# A minibinder against a fungal VOC domain-containing protein

The binder covered a loop-rich surface of a VOC domain-containing protein from Sordariomycetes, where charged side chains lay among hydrophobic patches and parts of neighbouring helices and strands. It was a 76-residue minibinder that reached this surface mainly through its N-terminal loop and first two helices.

Target sequence: MSSFAIVKDIDHLVLTCHDVQATIAWYTKYLGMKHEPFGPESSPRHALKFGTHKINLHQRGNEFEPKARTALPGTTDLCFILEEGTDLQELITEFEKEGIKVLEGGGVVARTGAMGGIKSIYVRDPDGNLIELSYYTS

Starting binder sequence: GSFSLGANGKLTPEERREMLEMAYQDFRAMYEELKANGTSQEIKSLIEMLEATIKYHPTKELKELLEEAKELYKSR

The two are predicted to dock like this:
Amino acid sequence: MSSFAIVKDIDHLVLTCHDVQATIAWYTKYLGMKHEPFGPESSPRHALKFGTHKINLHQRGNEFEPKARTALPGTTDLCFILEEGTDLQELITEFEKEGIKVLEGGGVVARTGAMGGIKSIYVRDPDGNLIELSYYTS
Amino acid sequence: GSFSLGANGKLTPEERREMLEMAYQDFRAMYEELKANGTSQEIKSLIEMLEATIKYHPTKELKELLEEAKELYKSR
């Protein structure tokens, strides 16, 4: 029995934000994403672009419809793969300088990603979403 | 609500007040659910979420709820 369809890739995700501007500022400043406004001028929308993907941002209380039934700020857990050569210890130091707490005791942890083992750090974004920043181990 | 976000995603002062009230109500609902049925780890996660949000939105109401969540965590 074959599948009705074969999924090729994830194109985008949605984050519901307490404050879309705070989210834009955070992801552009710390994670190098690019803010992309889109949609009609009468109802502008906002996205964060990175690699071949984007994150569409919904303002809590003014979300674009249709949406996830229980989409609330802080309910998302995402893992991003960092650019090759990123030093996680340096990243910890830089986040701490900015007053951003690195979770899991402030250190690098080992996890399993989609293609094998990864090393990760964890932070919370402005809405409290769990953000894992990782690279694959050889 | 009727948030009118511009090309830069900024909220007006009135919209910001509404956003803060909504954030508090969302966190209050999470707290009440976890008080009834939550694990210690779920309560710890709520504390981390509140701390992260308060860094950018340091209202009295959110700070008070954070203290309630910390007390709940200690009781488990």

At the start, the binder's N-terminal loop ran past target His46, Gln59 and Asn62. Helix 1 covered target His18, Asp19 and Arg60, while helix 2 spanned target Trp26, Leu103, Arg124 and Pro126.

All structures and binding effects were computed, not measured. Each design was made from and compared with the reference, meaning the best design up to that point.

## The contact faces of helices 1 and 2

Introduced into the starting reference, A52E produced a loss in predicted binding. Binder Ala52, on helix 2, had lightly brushed target Arg124, Asp125, Pro126 and Gly128. The glutamate could not be placed reliably, so its contacts were uncertain. A longer, charged side chain may have fitted poorly so close to the target, despite the nearby arginine. Alanine was kept.

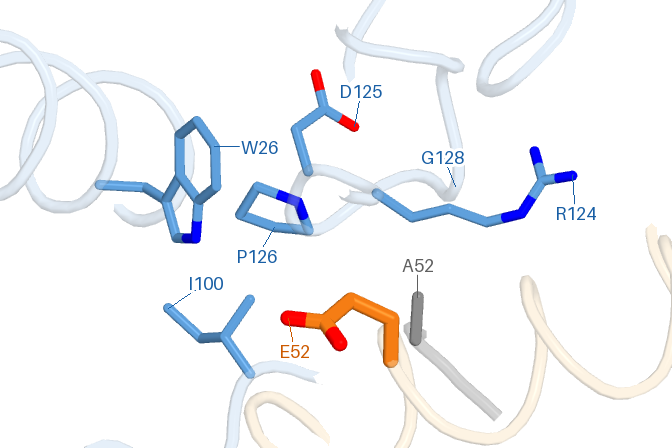
A52E beside target Trp26, Ile100, Arg124, Asp125, Pro126 and Gly128, with the old side chain gray, the new one orange and target residues blue. Only one of the repeated predictions is pictured each time, with dashes for its possible hydrogen bonds; the text goes by what most predictions agree on, which may be fewer bonds.

In predicted binding, the design combining A23M and Y73E was greatly improved. On binder helix 1, Met23 rested against target His18 as alanine had, while position 73 on helix 3 had no persistent target contact before or after. Binder Asp26 gained a hydrogen bond to target His18, and binder Lys55 reached target Ile100. Methionine may have covered the histidine ring more fully, but neither mutation was tested alone. Both entered the reference.

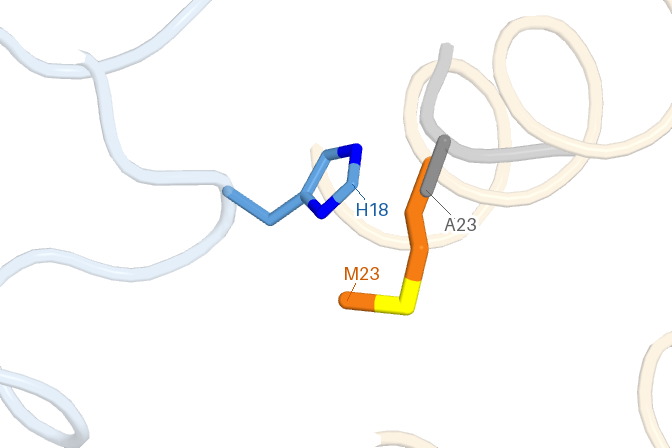
A23M beside target His18.

As a result of K55L, predicted affinity increased. Binder Lys55, near the end of helix 2, had hydrogen-bonded to the backbone of target Glu98 and lain against Gly99 and Ile100. Leucine kept only the Ile100 contact. Pairing hydrophobic side chains, with no charge to strip of water, plausibly outweighed the lost bond. K55L was carried forward.

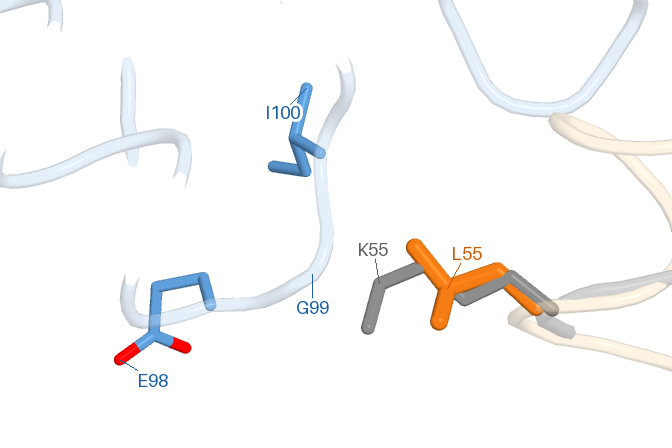
K55L beside target Glu98, Gly99 and Ile100.

Added to this reference, S45G and Y56M together weakened predicted binding. On binder helix 2, position 45 only grazed target Arg124 as either residue. Binder Tyr56 had contacted target Trp26 and Pro126, with a hydrogen bond to the tryptophan; methionine met target Ala22 and Pro126 instead. Glycine may have destabilized the helix, or methionine may have fitted less well, but the effects could not be separated. Neither was kept.

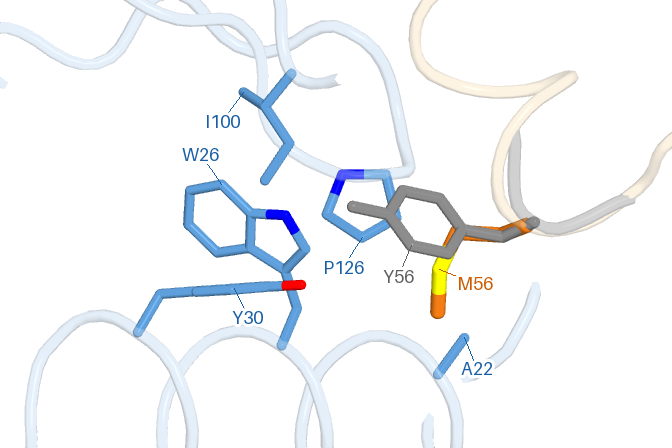
Y56M among target Ala22, Trp26, Tyr30, Ile100 and Pro126.

## Helix 1 at target His18 and Arg60

Modelled binding of the M22E variant was impaired. Binder Met22 had lain across target Arg60 and Gly61. Glutamate stayed against the arginine and formed a salt bridge with it, but lost the glycine. An exposed ion pair competes with water, and here it was apparently worth less than methionine's nonpolar coverage of the loop. Met22 stayed.

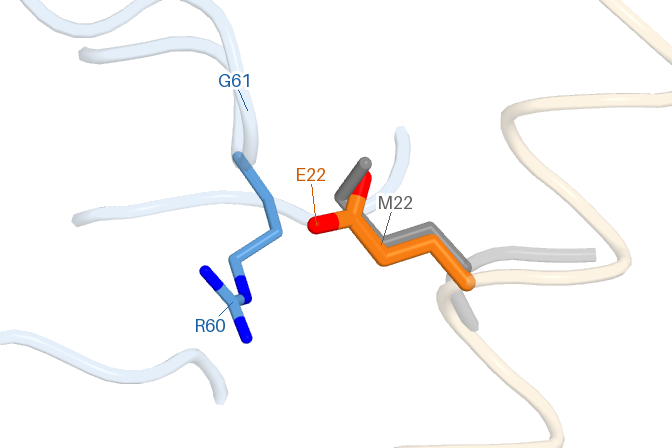
M22E beside target Arg60 and Gly61.

With D26E, computed affinity decreased. Binder Asp26 had combined a hydrogen bond to target His18 with a salt bridge to Arg60. Glutamate, longer by a methylene group, kept only the salt bridge, and new contacts toward the binder's N-terminus did not compensate. The shorter acid seemed better spaced to serve both partners, and it was retained.

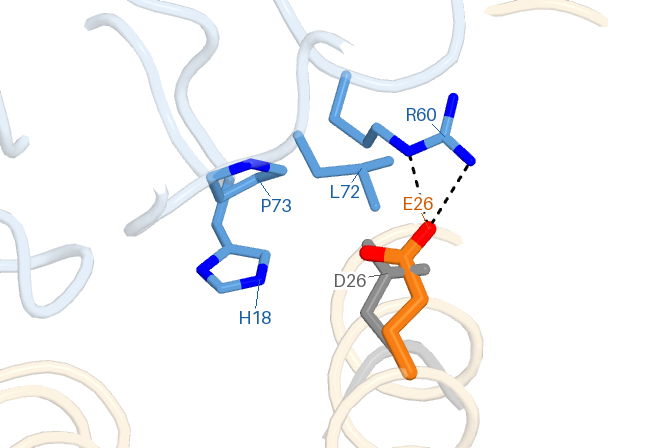
D26E near target His18, Arg60, Leu72 and Pro73.

Introduced together, M22E and M23Q produced a loss in predicted binding. Binder Glu22 again paired with target Arg60 and gave up Gly61. Binder Gln23 still lay against target His18, but binder Phe27 no longer did. Because M22E had been unfavourable alone, the loss said little about the more polar glutamine. The reference was unchanged.

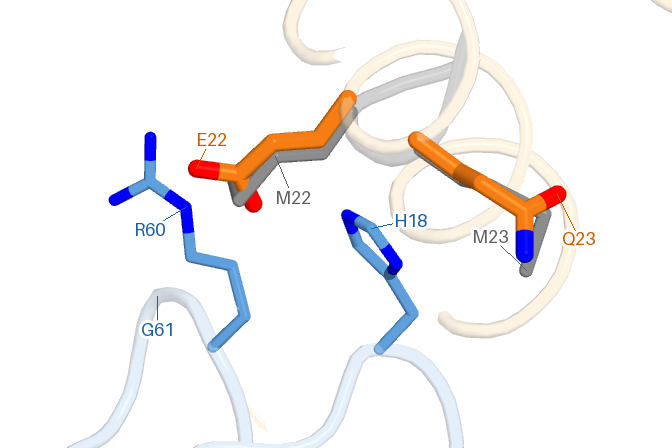
M22E and M23Q beside target His18, Arg60 and Gly61.

## The N-terminal loop

In predicted binding, the S4N variant was essentially unchanged. Binder Ser4 had skimmed target Asn62, whereas asparagine skimmed target Pro44, and binder Leu5 picked up a contact with target Val20. Both small polar residues remained marginal to the interface, which probably explained the tolerance. S4N was not adopted.

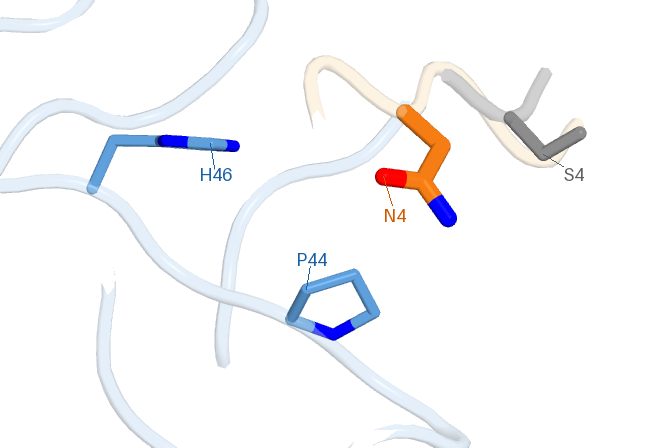
S4N near target Pro44 and His46, with the old binder laid onto the new pose.

After K10L, predicted affinity held. Binder Lys10 had made only glancing contact with target Gln21 in the reference, and leucine did the same. This polar neighbour appeared to offer a hydrophobic side chain little to bury against. Lysine stayed.

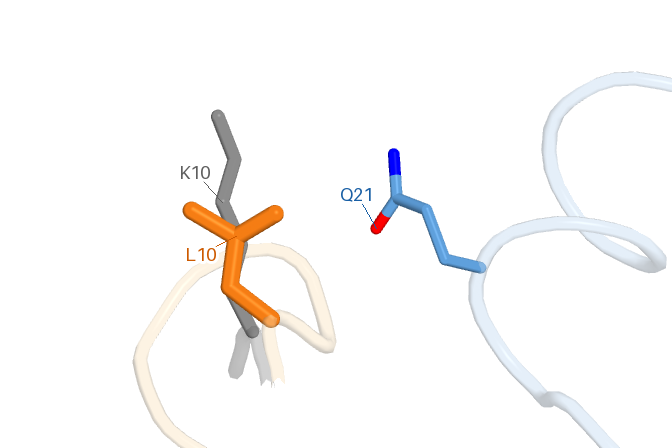
K10L beside target Gln21.

## Aromatic side chains and the patch around target Arg124

Placed in the reference, F27H produced no net change in predicted binding. Binder Phe27, on helix 1, had rested on target His18, which the smaller, more polar histidine scarcely reached. Binder Met49 also lost its contact with target Arg124. Close ring contact at position 27 therefore seemed dispensable. The mutation was not kept.

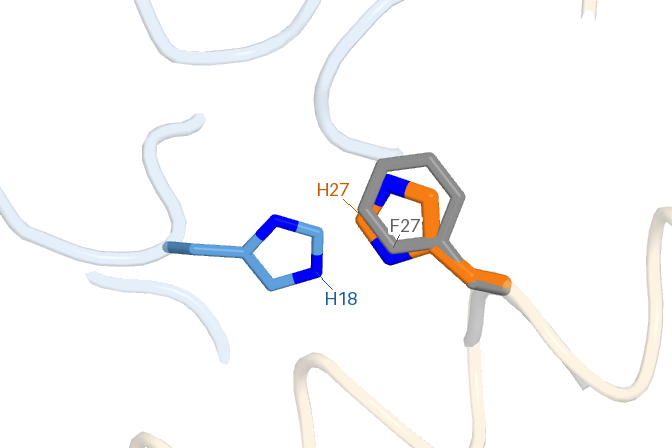
F27H beside target His18.

Computed binding of the Y56I variant was about the same. On binder helix 2, isoleucine kept tyrosine's contact with target Pro126 but lost both the packing and the hydrogen bond with Trp26. Binder Leu55 gained a contact with target Gly99. Hydrophobic contact with the proline may have sufficed, so losing Trp26 was unlikely by itself to explain the earlier S45G and Y56M result. Tyr56 remained.

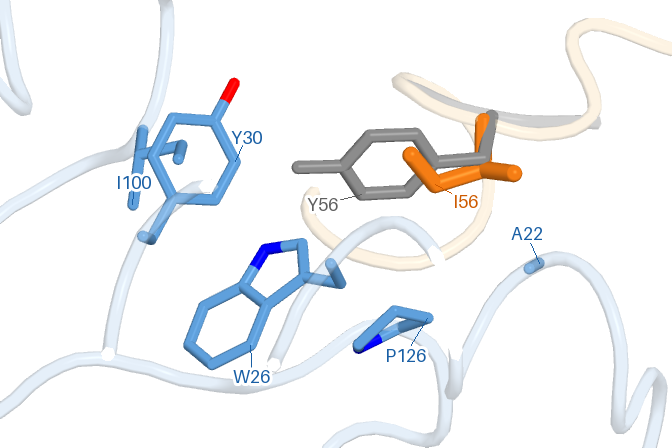
Y56I among target Ala22, Trp26, Tyr30, Ile100 and Pro126.

As a result of F3D and E48Y together, predicted affinity decreased. In the binder's loop, Phe3 had lain against target Gln59 and Asn62, with a backbone hydrogen bond to the latter; aspartate made no lasting contact. On helix 2, binder Glu48 had touched target Leu103 and formed a salt bridge with Arg124, whereas tyrosine met Leu103 and Lys101. A new salt bridge from binder Glu51 to target Lys101 did not offset the changes. Either mutation could have contributed, and both were dropped.

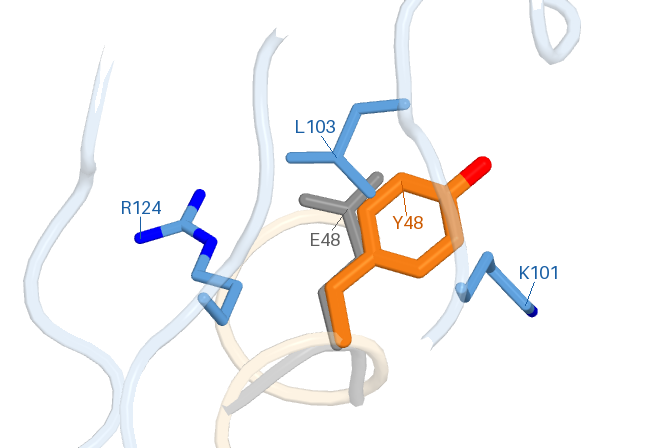
E48Y, from the paired design, beside target Lys101, Leu103 and Arg124.

Introduced alone, E48Y also produced a loss in predicted binding. Binder Tyr48 again lay against target Lys101 and Leu103, giving up the salt bridge to Arg124. A neutral ring was evidently a poor substitute for an acid among these basic residues. E48Y was thus harmful without F3D, whose own cost remained unknown. Glu48 was kept.

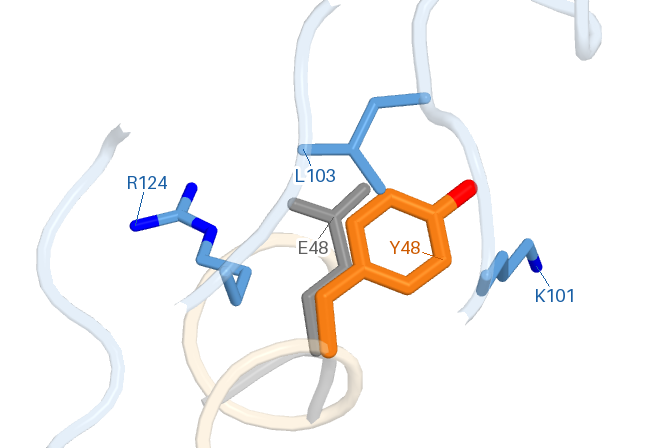
E48Y as a single mutation beside target Lys101, Leu103 and Arg124.

In modelled binding, the F3Y variant was unchanged. Binder Tyr3 preserved phenylalanine's contact and backbone hydrogen bond with target Asn62, though not its contact with Gln59. Either aromatic ring seemed to serve in this loop, and the added hydroxyl brought no evident benefit. Phe3 stayed.

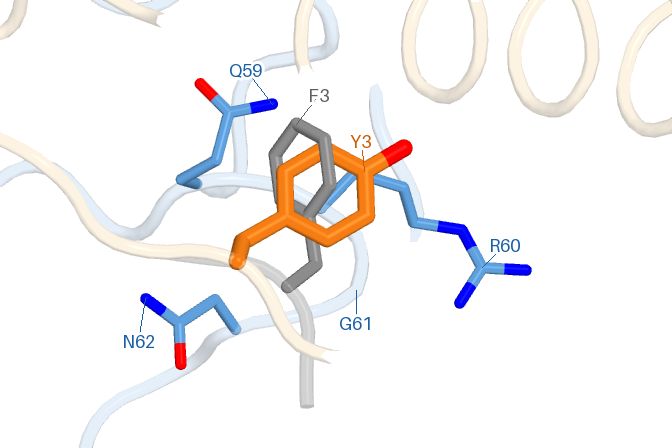
F3Y beside target Gln59, Arg60, Gly61 and Asn62.

With F27Y, predicted affinity increased. Where binder Phe27 had sat against target His18, tyrosine made only light contact with target His18, Asp127 and Gly128. Farther away, binder Asn8 gained a hydrogen bond to target His35, and binder Lys10 settled against target Gln21. A hydroxyl may have suited the polar surroundings, but the local contacts did not clearly explain the gain. F27Y joined the reference.

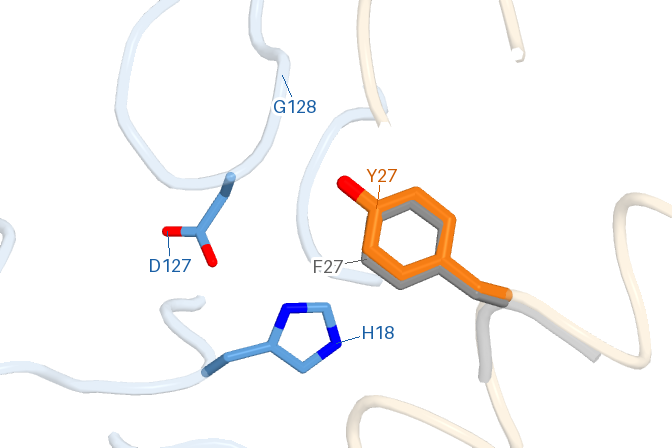
F27Y near target His18, Asp127 and Gly128.

## Charged partners and loop glycines

Added to the new reference, M22E and H57Y weakened predicted binding. Binder Glu22 touched target Arg60 without a salt bridge and lost Gly61. In the loop after helix 2, binder Tyr57 kept histidine's hydrogen bond to target Asp19 but not its close packing. The binder's N-terminal loop also lost its hydrogen bonds to target Asn62 and His35 and its contact with Gln21. Given the earlier cost of M22E, the part played by H57Y was unresolved. Neither was retained.

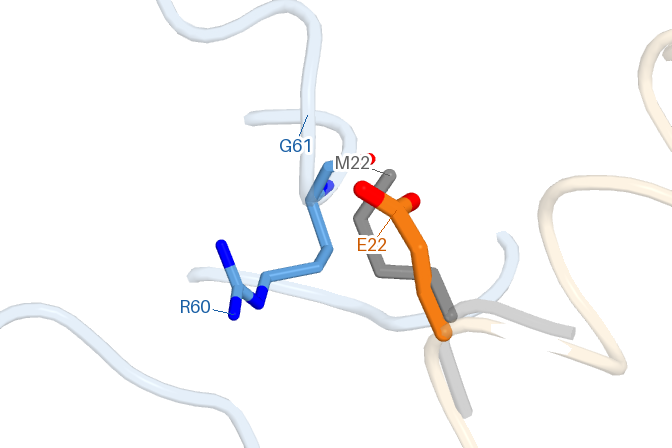
M22E, from the design also carrying H57Y, beside target Arg60 and Gly61.

Predicted binding of the E48D variant was about the same. On binder helix 2, the shorter acid still touched target Leu103, but its salt bridge moved from target Arg124 to Lys101. Taken with E48Y, this suggested that the position benefited from a negative charge, and that either basic partner would do. Glu48 remained.

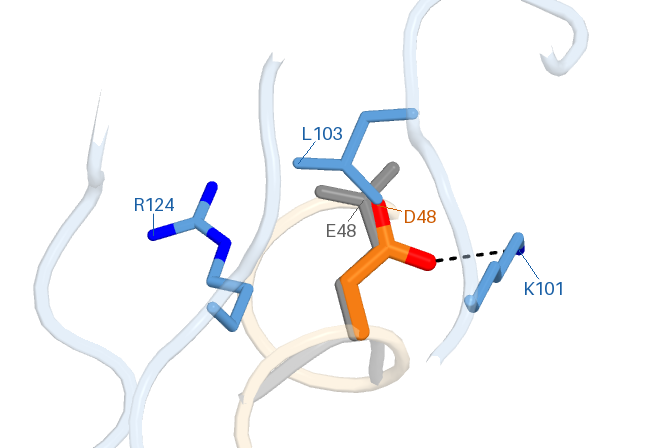
E48D beside target Lys101, Leu103 and Arg124.

Following G1L, computed affinity held. Binder Gly1 had brushed target Asn62, and leucine came just within reach of target Gly61. The chain end was probably too loosely held for a larger hydrophobic group to add much. G1L was not carried forward.

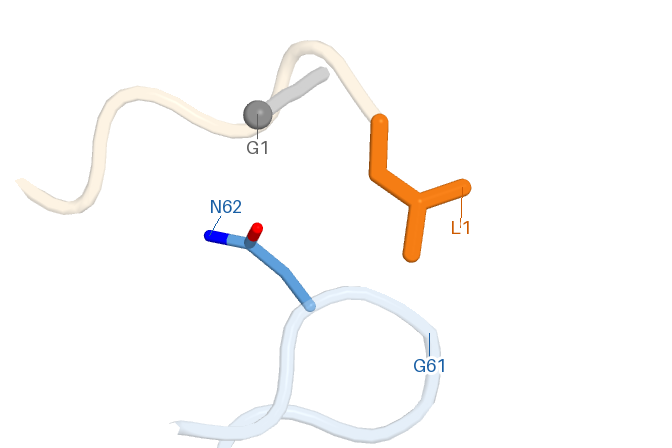
G1L near target Gly61 and Asn62.

Introduced into the reference, G9M produced no net change in predicted binding. Binder Gly9 had made faint contacts with target Val20, Gln21, Ile24 and His46, whereas methionine settled against His46. Meanwhile, binder Phe3 and Asn8 lost their hydrogen bonds to target Asn62 and His35, and binder Lys10 drew back from target Gln21. The local gain may have been cancelled along the rest of the loop. Glycine was kept.

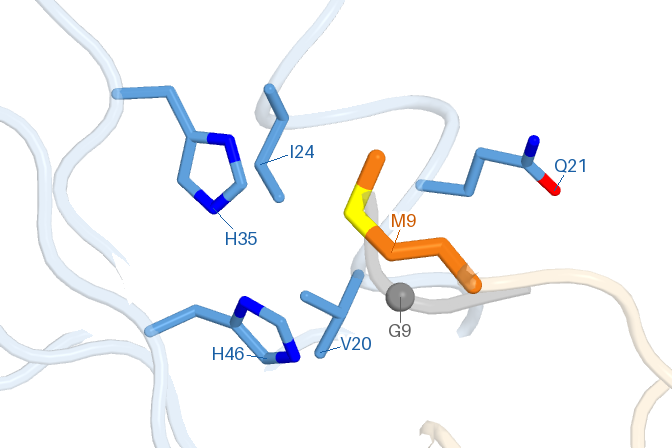
G9M among target Val20, Gln21, Ile24, His35 and His46.

## The whole interface

The best design carried A23M, F27Y, K55L and Y73E. It was predicted to bind far better than the starting design, and its interface was modelled with confidence.

Final binder sequence: GSFSLGANGKLTPEERREMLEMMYQDYRAMYEELKANGTSQEIKSLIEMLEATILYHPTKELKELLEEAKELEKSR

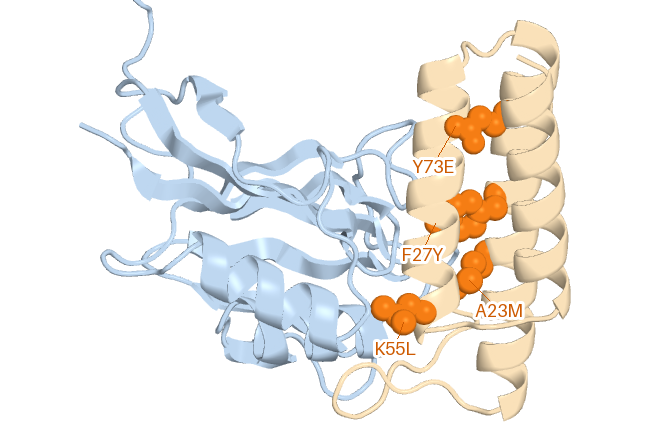
The final complex, with the target pale blue, the binder pale orange and the side chains that differ from the start as orange spheres.

On binder helix 1, the predictions favoured methionine at position 22 across target Arg60 and Gly61, a short acid at 26 between target His18 and Arg60, and tyrosine at 27. Binder Met23, against target His18, was favoured jointly with Glu73. Binder Arg16 and Met19 engaged target Asp19 but were never varied.

On binder helix 2, they favoured an acid at 48 near target Arg124 or Lys101, alanine over glutamate at 52, leucine at 55 against target Ile100, and tyrosine or isoleucine at 56 against target Pro126. Binder Met49, Thr53 and the following loop's His57 completed that face, though none was tested alone. The binder's N-terminal loop accepted phenylalanine or tyrosine at 3 and gained nothing from the mutations at 1, 4, 9 and 10.

The changes to avoid, by these predictions, were glutamate at binder positions 22, 26 or 52 and tyrosine at 48. An acid was favoured only at particular positions and, at 26, at a particular length. At 22 and 55, nonpolar contact was predicted to serve better than a charged side chain, even one that made a salt bridge or hydrogen bond.